# Nanobody edits against an organic solvent tolerance-like N-terminal domain

The surface covered by this nanobody is a patchwork of strands and loops on a bacterial organic solvent tolerance-like N-terminal domain-containing protein. It mixes charged side chains with nonpolar ones. All structures here are modeled, and every statement about binding is a computed prediction rather than a measurement.

Target sequence: MSITLEERQPRTDMEITSIDFQADEAIITAEGNMGEYGRTYASYHLSYNAERTGGTYTAQGRGFLNADSMASGAAVGVWRREGSMLYMDELVNIHDGSQNLGKIVIDGLKRTMVMDVYVLS

Starting nanobody: QVQLQESGGGLVQAGGSLRLSCAASGRTSSLRTVGWFRQAPGKEREFVAAISLDTEITKYVDSVKGRFTISRDNSKNTVYLEMNSLKPEDTAVYYCGASERFVVYRTSESAYDYWGQGTQVTVSS

Computed backbone of the complex, before any changes:
């Protein structure tokens, strides 16, 4: 049995602007054009498992839609690392009440973040 | 709480043009997406085009790309569908729908909360 989710929008690419490695967590910031959510700036706060190869995270994002309005969202998720690649899955609550499942791939060597967004509601 | 009224339909020869309007009234400040759907006799309502009111990002069904253009006025209370190079298979009742959510890329009518009553477009050969 499989579950099919409708895409909220086409795949978007964002750029990693920093990774702040700390003893208990990593903080990743990113920005880019995130489609319907506008020019978005986001932060991801990753908690480590014991082996520092995965864990949970929280995230916050704000998108400039135009000169007068913004979108915002908050997420909780899980992450895992395979070498220089991070794979993150999240549940996102958007300010307008809609909710998404996000699938994110970060390439640490290229400083890129690829995001697929699916409709939950 | 939101009312939608389509206008601009009619009879046109193949190759001709029409401009449809969707006027929104009521509590319109919460609207984020407006879309056009159409329904031919005996068929289900199908997605045609949508626009994000804040970003103006648009989506079209493949069969109308390059022929139809969706836009909105500065007030965001009126959305237009400019239909060029019309074909007999474009014949349908055209409905506008509106959503309070970001749904430009969703093609299902279930993504939309408010609907107009429709305007007939007939394209003769």

Residues are numbered sequentially along each chain, without an antibody numbering scheme. Initially, the binder's CDR2 rests on target G35, L65 and N66. Its CDR3 reaches from the target's N-terminal loop across E36 and Y37 to D96, S98 and V119.

## 1. V104Y

The V104Y change seems to hurt predicted binding. In CDR3, V104 packs against target E36 and hydrogen-bonds to it through the backbone. The tyrosine variant cannot be placed reliably, so its contacts offer no explanation.

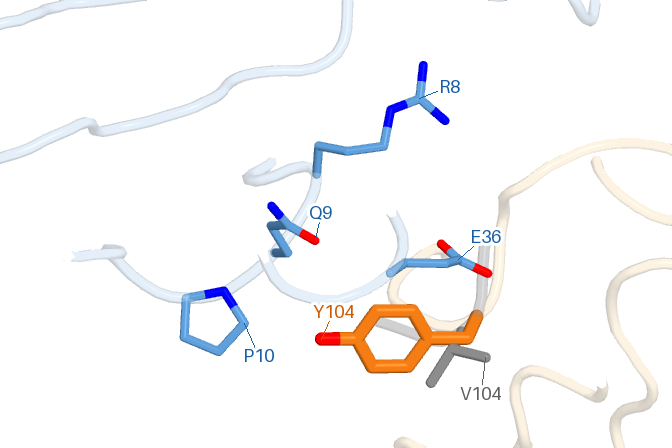
V104Y near target R8, Q9, P10 and E36, with the old side chain gray, the new one orange and target residues blue. Dashes in these pictures mark polar contacts in a single prediction; the description keeps to bonds found in a majority of the models.

## 2. R106I

The computed verdict on R106I is sharply reduced binding. R106 in CDR3 forms a salt bridge with target E6 and lies against V119, despite the like charge of nearby R8. Isoleucine cannot pair with E6, which may be why no dependable pose emerges.

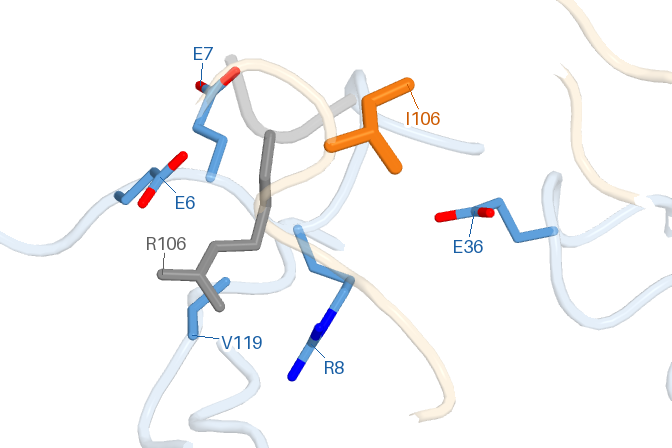
R106I, overlaid on the earlier pose, with target E6, E7, R8, E36 and V119.

## 3. V104N

The V104N variant is predicted to lose much of its affinity. Its position on the target becomes uncertain. Asparagine keeps a backbone able to bond with target E36, but plausibly offers poorer packing than valine.

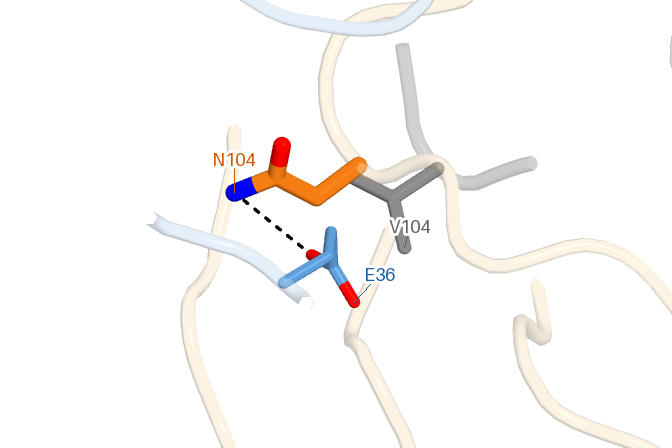
V104N beside target E36.

## 4. V103R

Set against the running best, V103R is judged far worse in modeled binding. V103 in CDR3 only grazes target R8 and E36. A long, positive side chain might be repelled by R8, though the variant yields no trustworthy pose to confirm this.

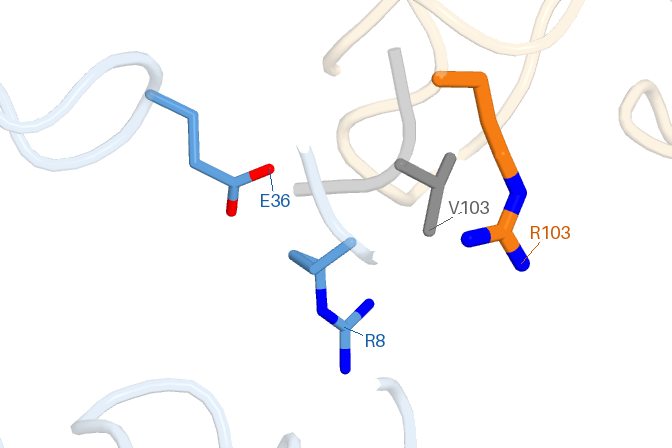
V103R near target R8 and E36.

## 5. Y105H

In the Y105H variant, predicted recognition of the target roughly equals that of the running best. Like tyrosine, histidine at this CDR3 position lies against target Q9, P10 and E36, suggesting that a smaller ring can serve. Elsewhere, binder D54 gains a hydrogen bond to target S69, and binder F102 reaches target I94. The edit is not kept.

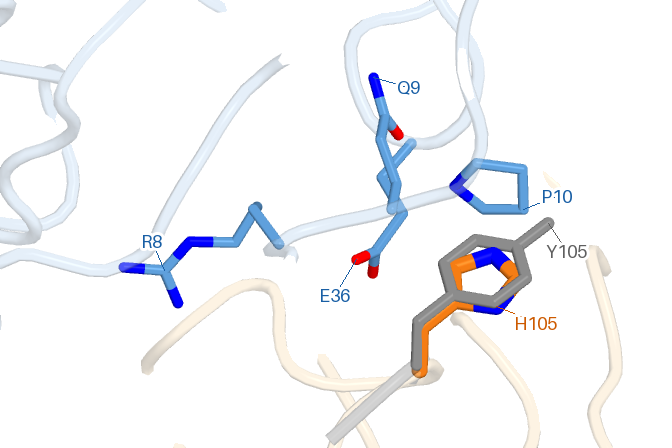
Y105H with target R8, Q9, P10 and E36.

## 6. S108N

The expected outcome of S108N is no real change in binding. Neither serine nor asparagine makes lasting contact with the target from this CDR3 position, which probably explains the indifference. Serine stays.

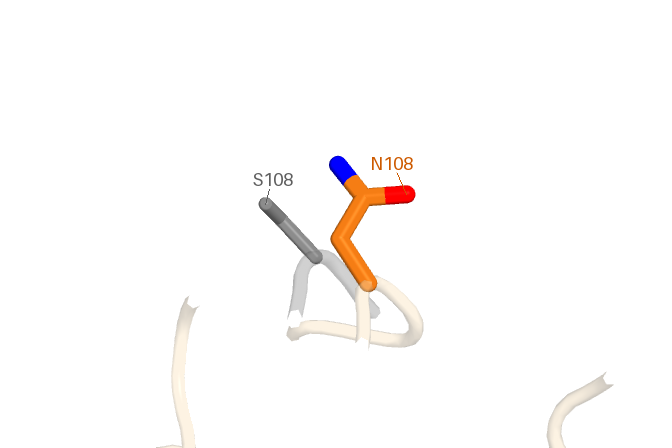
S108N, with no target residue close enough to draw.

## 7. S52H and D54Y

Together, S52H and D54Y seem to hurt predicted binding badly. In CDR2, S52 just brushes target E36, while D54 packs against L65 and makes a backbone hydrogen bond to N66. The variant has no settled pose. The added rings may crowd this region, but neither edit can be blamed individually.

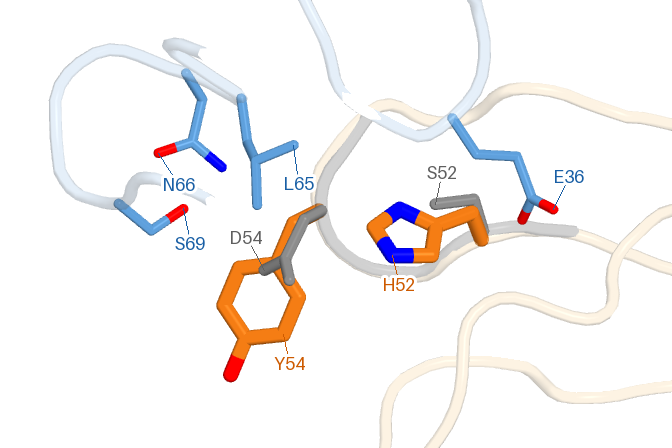
S52H and D54Y, overlaid on the earlier pose, with target E36, L65, N66 and S69.

## 8. R101Y and Y105F

The modeled verdict on R101Y with Y105F is greatly reduced binding. In CDR3, R101 rests on target S98, and Y105 on Q9, P10 and E36. The pair removes a positive charge and a hydroxyl at once, and the resulting complex is too uncertain to show which matters.

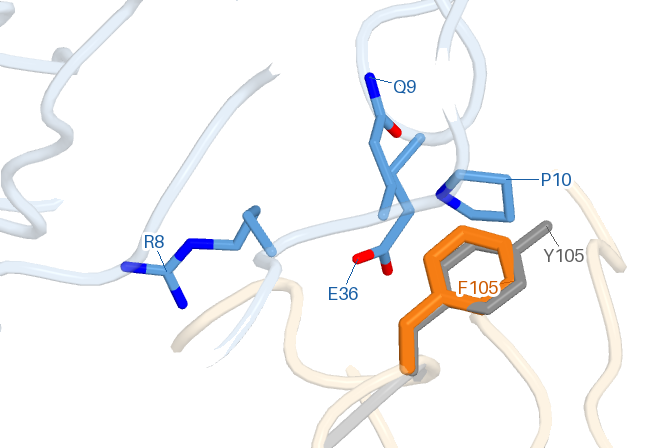
Y105F, overlaid on the earlier pose, with target R8, Q9, P10 and E36.

## 9. Y105K

The Y105K variant is expected to lose affinity heavily. No reliable arrangement on the target is found. Lysine lacks the flat face that tyrosine presents to target Q9 and P10, and it may bring positive charge too close to R8.

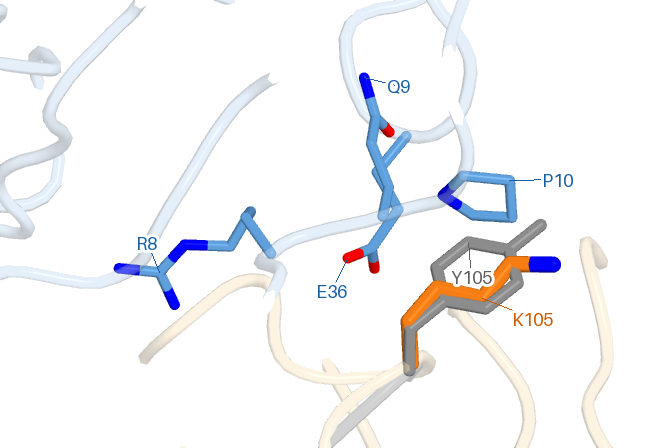
Y105K, overlaid on the earlier pose, with target R8, Q9, P10 and E36.

## 10. Y105M

Compared with the running best, Y105M is judged worse in predicted binding. Methionine still touches target Q9 and P10 but loses E36, while binder F102 gains contact with target I94. A flexible chain appears to suit this loop less well than a ring. The starting nanobody remains the running best.

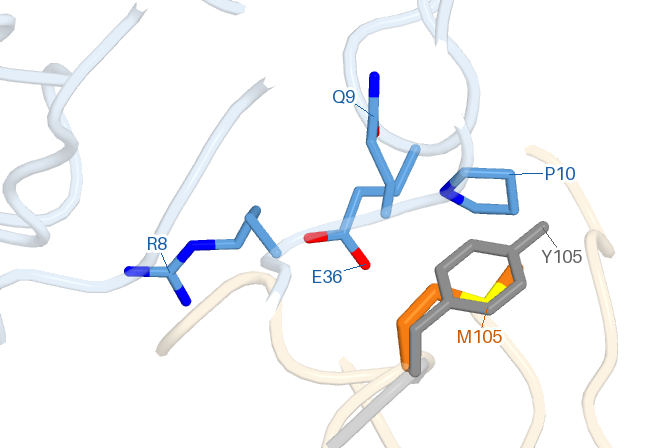
Y105M with target R8, Q9, P10 and E36.

## 11. S52A and D54G

With S52A and D54G, predicted recognition improves over the running best. Alanine gives up serine's faint touch on target E36. Glycine loses the packing on L65 but keeps the backbone hydrogen bond to N66.

Elsewhere, R32 in the binder's CDR1 now hydrogen-bonds to target H95 and packs against D96, and binder T55 gains contact with target E36 as Y105 loses it. Smaller CDR2 side chains may let the nanobody settle differently, although the edits' separate roles are unknown. Both are carried forward.

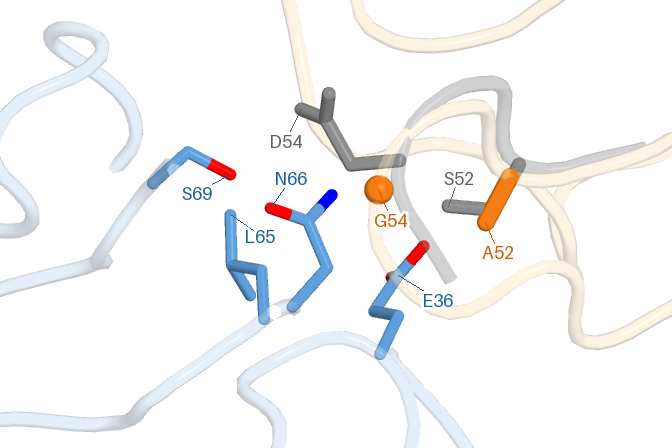
S52A and D54G with target E36, L65, N66 and S69.

## 12. R101V and Y105Q

The computed outcome of R101V with Y105Q is a large loss of binding. In the running best, R101 lies against target D96 and S98, and Y105 against Q9 and P10. The variant lacks a credible pose, and losing the charge, the ring or both could be responsible.

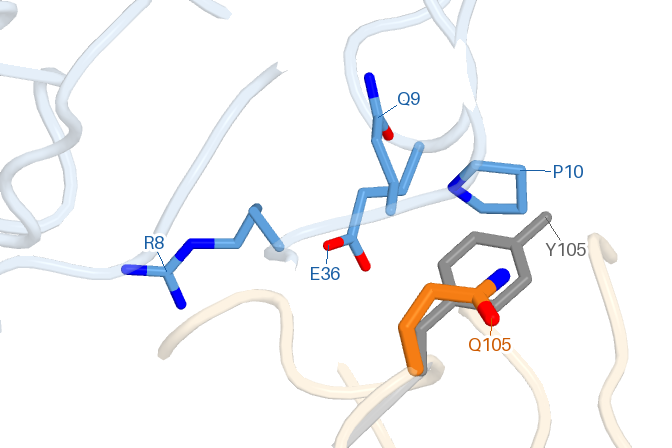
Y105Q, overlaid on the earlier pose, with target R8, Q9, P10 and E36.

## 13. V103Q

The V103Q change seems to help predicted binding. Glutamine preserves the backbone hydrogen bond that V103 now makes to target E36 and adds a hydrogen bond to R8. Binder I57 also gains packing on E36. A neutral amide can accept a bond from R8 without the repulsion that arginine may have met here. The edit is kept.

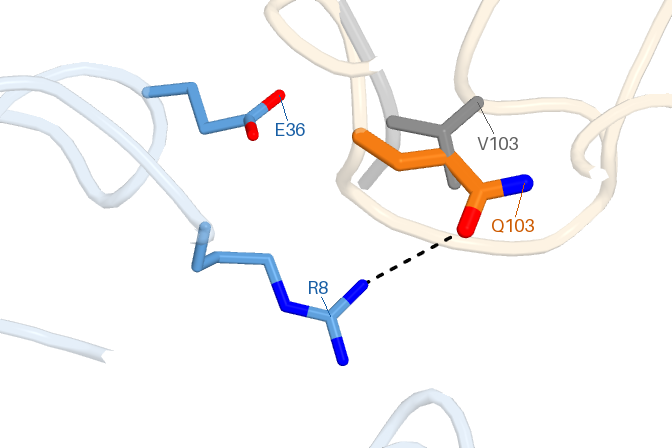
V103Q with target R8 and E36.

## 14. F102R

The predicted verdict on F102R is reduced binding. F102 in CDR3 nestles among target E36, Y37, L65, A71, I94, H95 and D96, with backbone hydrogen bonds to R8 and D96. Arginine forms a salt bridge with D96 but loses the backbone bond to it, along with the packing on L65, A71, I94 and H95.

Binder Y105 regains target E36, but R32 loses its contacts and I57 leaves E36. The charge pair apparently cannot replace a ring in this partly hydrophobic pocket.

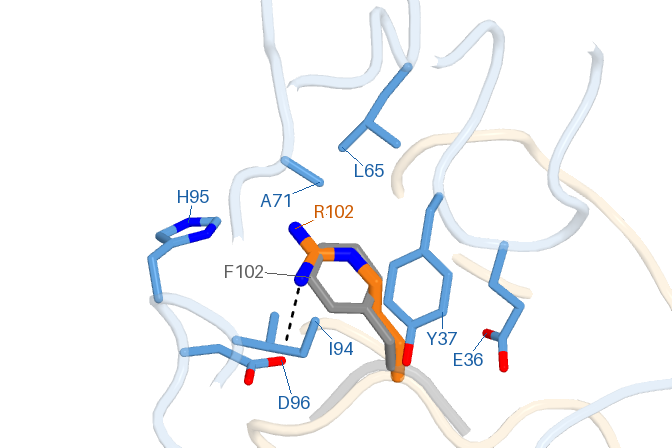
F102R among target E36, Y37, L65, A71, I94, H95 and D96.

## 15. V104Y

The V104Y variant of the running best gains predicted affinity. Tyrosine keeps valine's packing and backbone hydrogen bond with target E36, while neighboring binder Y105 extends onto target E7 and R8.

The same edit was unfavorable in design 1, before S52A, D54G and V103Q were present. Those edits may position CDR3 to accommodate the ring. V104Y joins the running best.

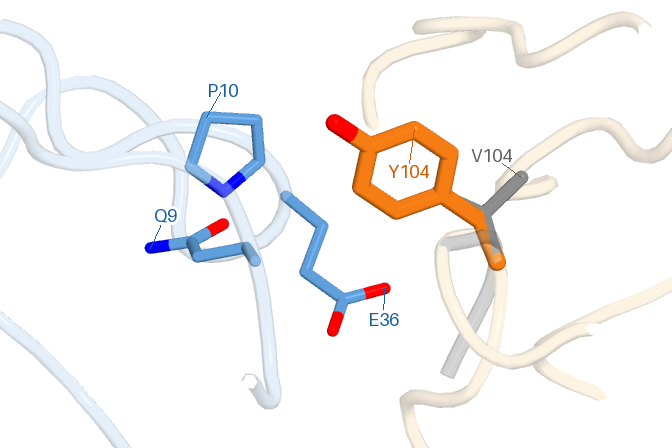
V104Y with target Q9, P10 and E36.

## 16. Y105R

Measured only by prediction against the running best, Y105R binds far worse. Arginine retains target Q9 and P10 but loses E7 and R8, and binder Q103 loses its hydrogen bond to R8. As with lysine, positive charge seems ill suited to this neighborhood.

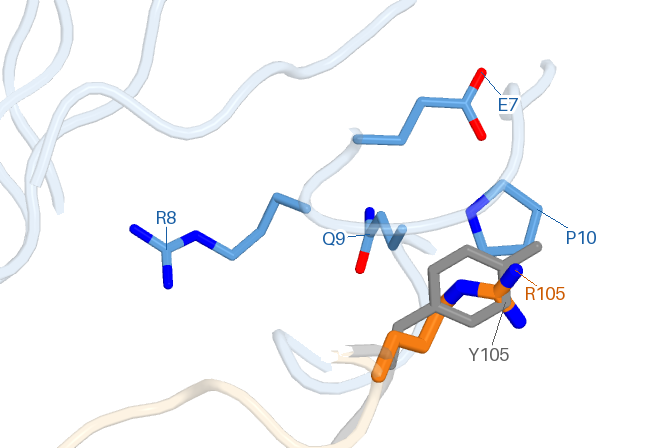
Y105R with target E7, R8, Q9 and P10.

## 17. R101Y

In the R101Y variant, modeled recognition is far poorer than in the running best. R101 lies along target D96 and S98, where its positive charge may complement the aspartate. Tyrosine leaves the pose unresolved. This edit alone could therefore account for design 8, although the background differs.

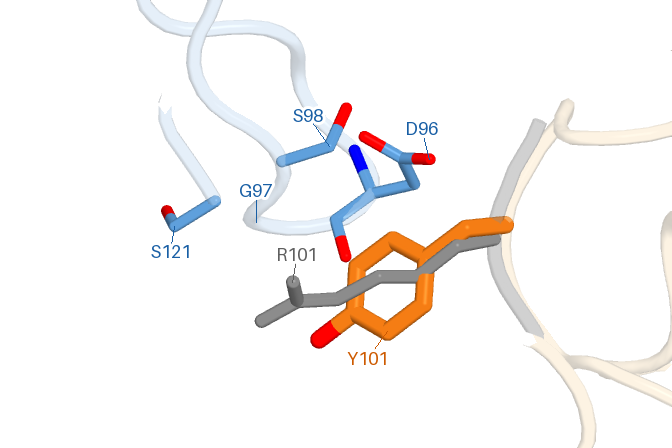
R101Y, overlaid on the earlier pose, with target D96, G97, S98 and S121.

## 18. Y104E

The predicted outcome of Y104E is a severe loss of binding. The edit replaces a ring packed against target E36 with another negative charge. Repulsion is a plausible cause, though the variant cannot be positioned with confidence.

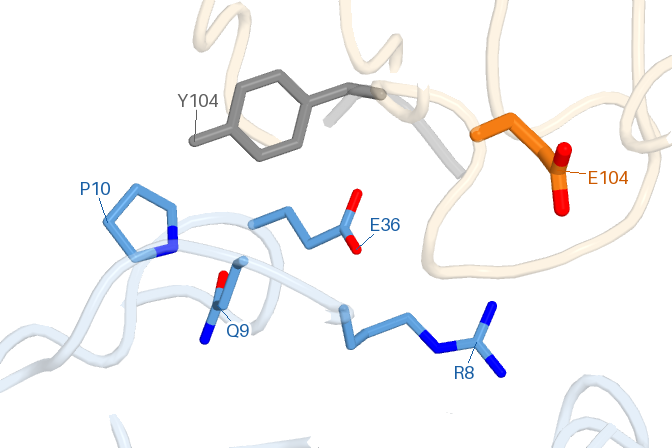
Y104E, overlaid on the earlier pose, with target R8, Q9, P10 and E36.

## The overall best and what the target favors

The overall best is design 15, which carries S52A, D54G, V103Q and V104Y. Its interface is modeled with confidence, and its predicted binding is far better than that of the starting nanobody.

Final nanobody: QVQLQESGGGLVQAGGSLRLSCAASGRTSSLRTVGWFRQAPGKEREFVAAIALGTEITKYVDSVKGRFTISRDNSKNTVYLEMNSLKPEDTAVYYCGASERFQYYRTSESAYDYWGQGTQVTVSS

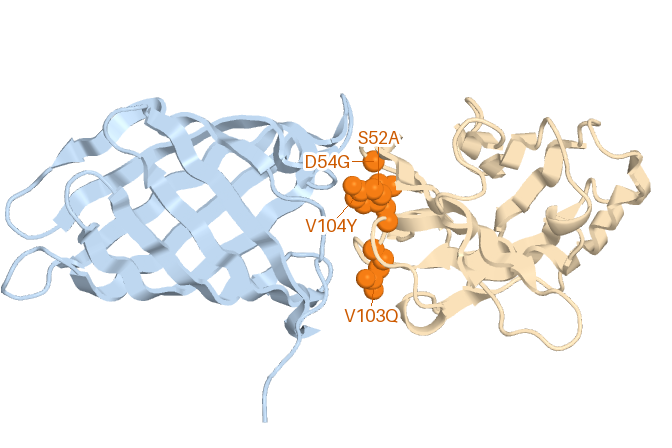
The final complex, with the target pale blue, the binder pale orange and side chains that differ from the start as orange spheres.

The predictions favor an interface carried mainly by binder positions 101 to 106. Phenylalanine at 102 fills the pocket lined by target Y37, L65, A71 and I94. Arginines at 101 and 106 sit beside target D96 and E6, respectively. A neutral amide at 103 bonds to target R8, and a ring at 105 covers Q9 and P10. Tyrosine at 104 is favored against target E36, but only with the earlier edits in place. In CDR2, small residues at 52 and 54 are favored as a pair, accompanied by contacts from binder R32 to target H95 and D96.

The predictions disfavor positive charge at binder positions 102, 103 and 105, asparagine or glutamate at 104, paired bulky residues at 52 and 54, and replacing the arginine at 101 or 106.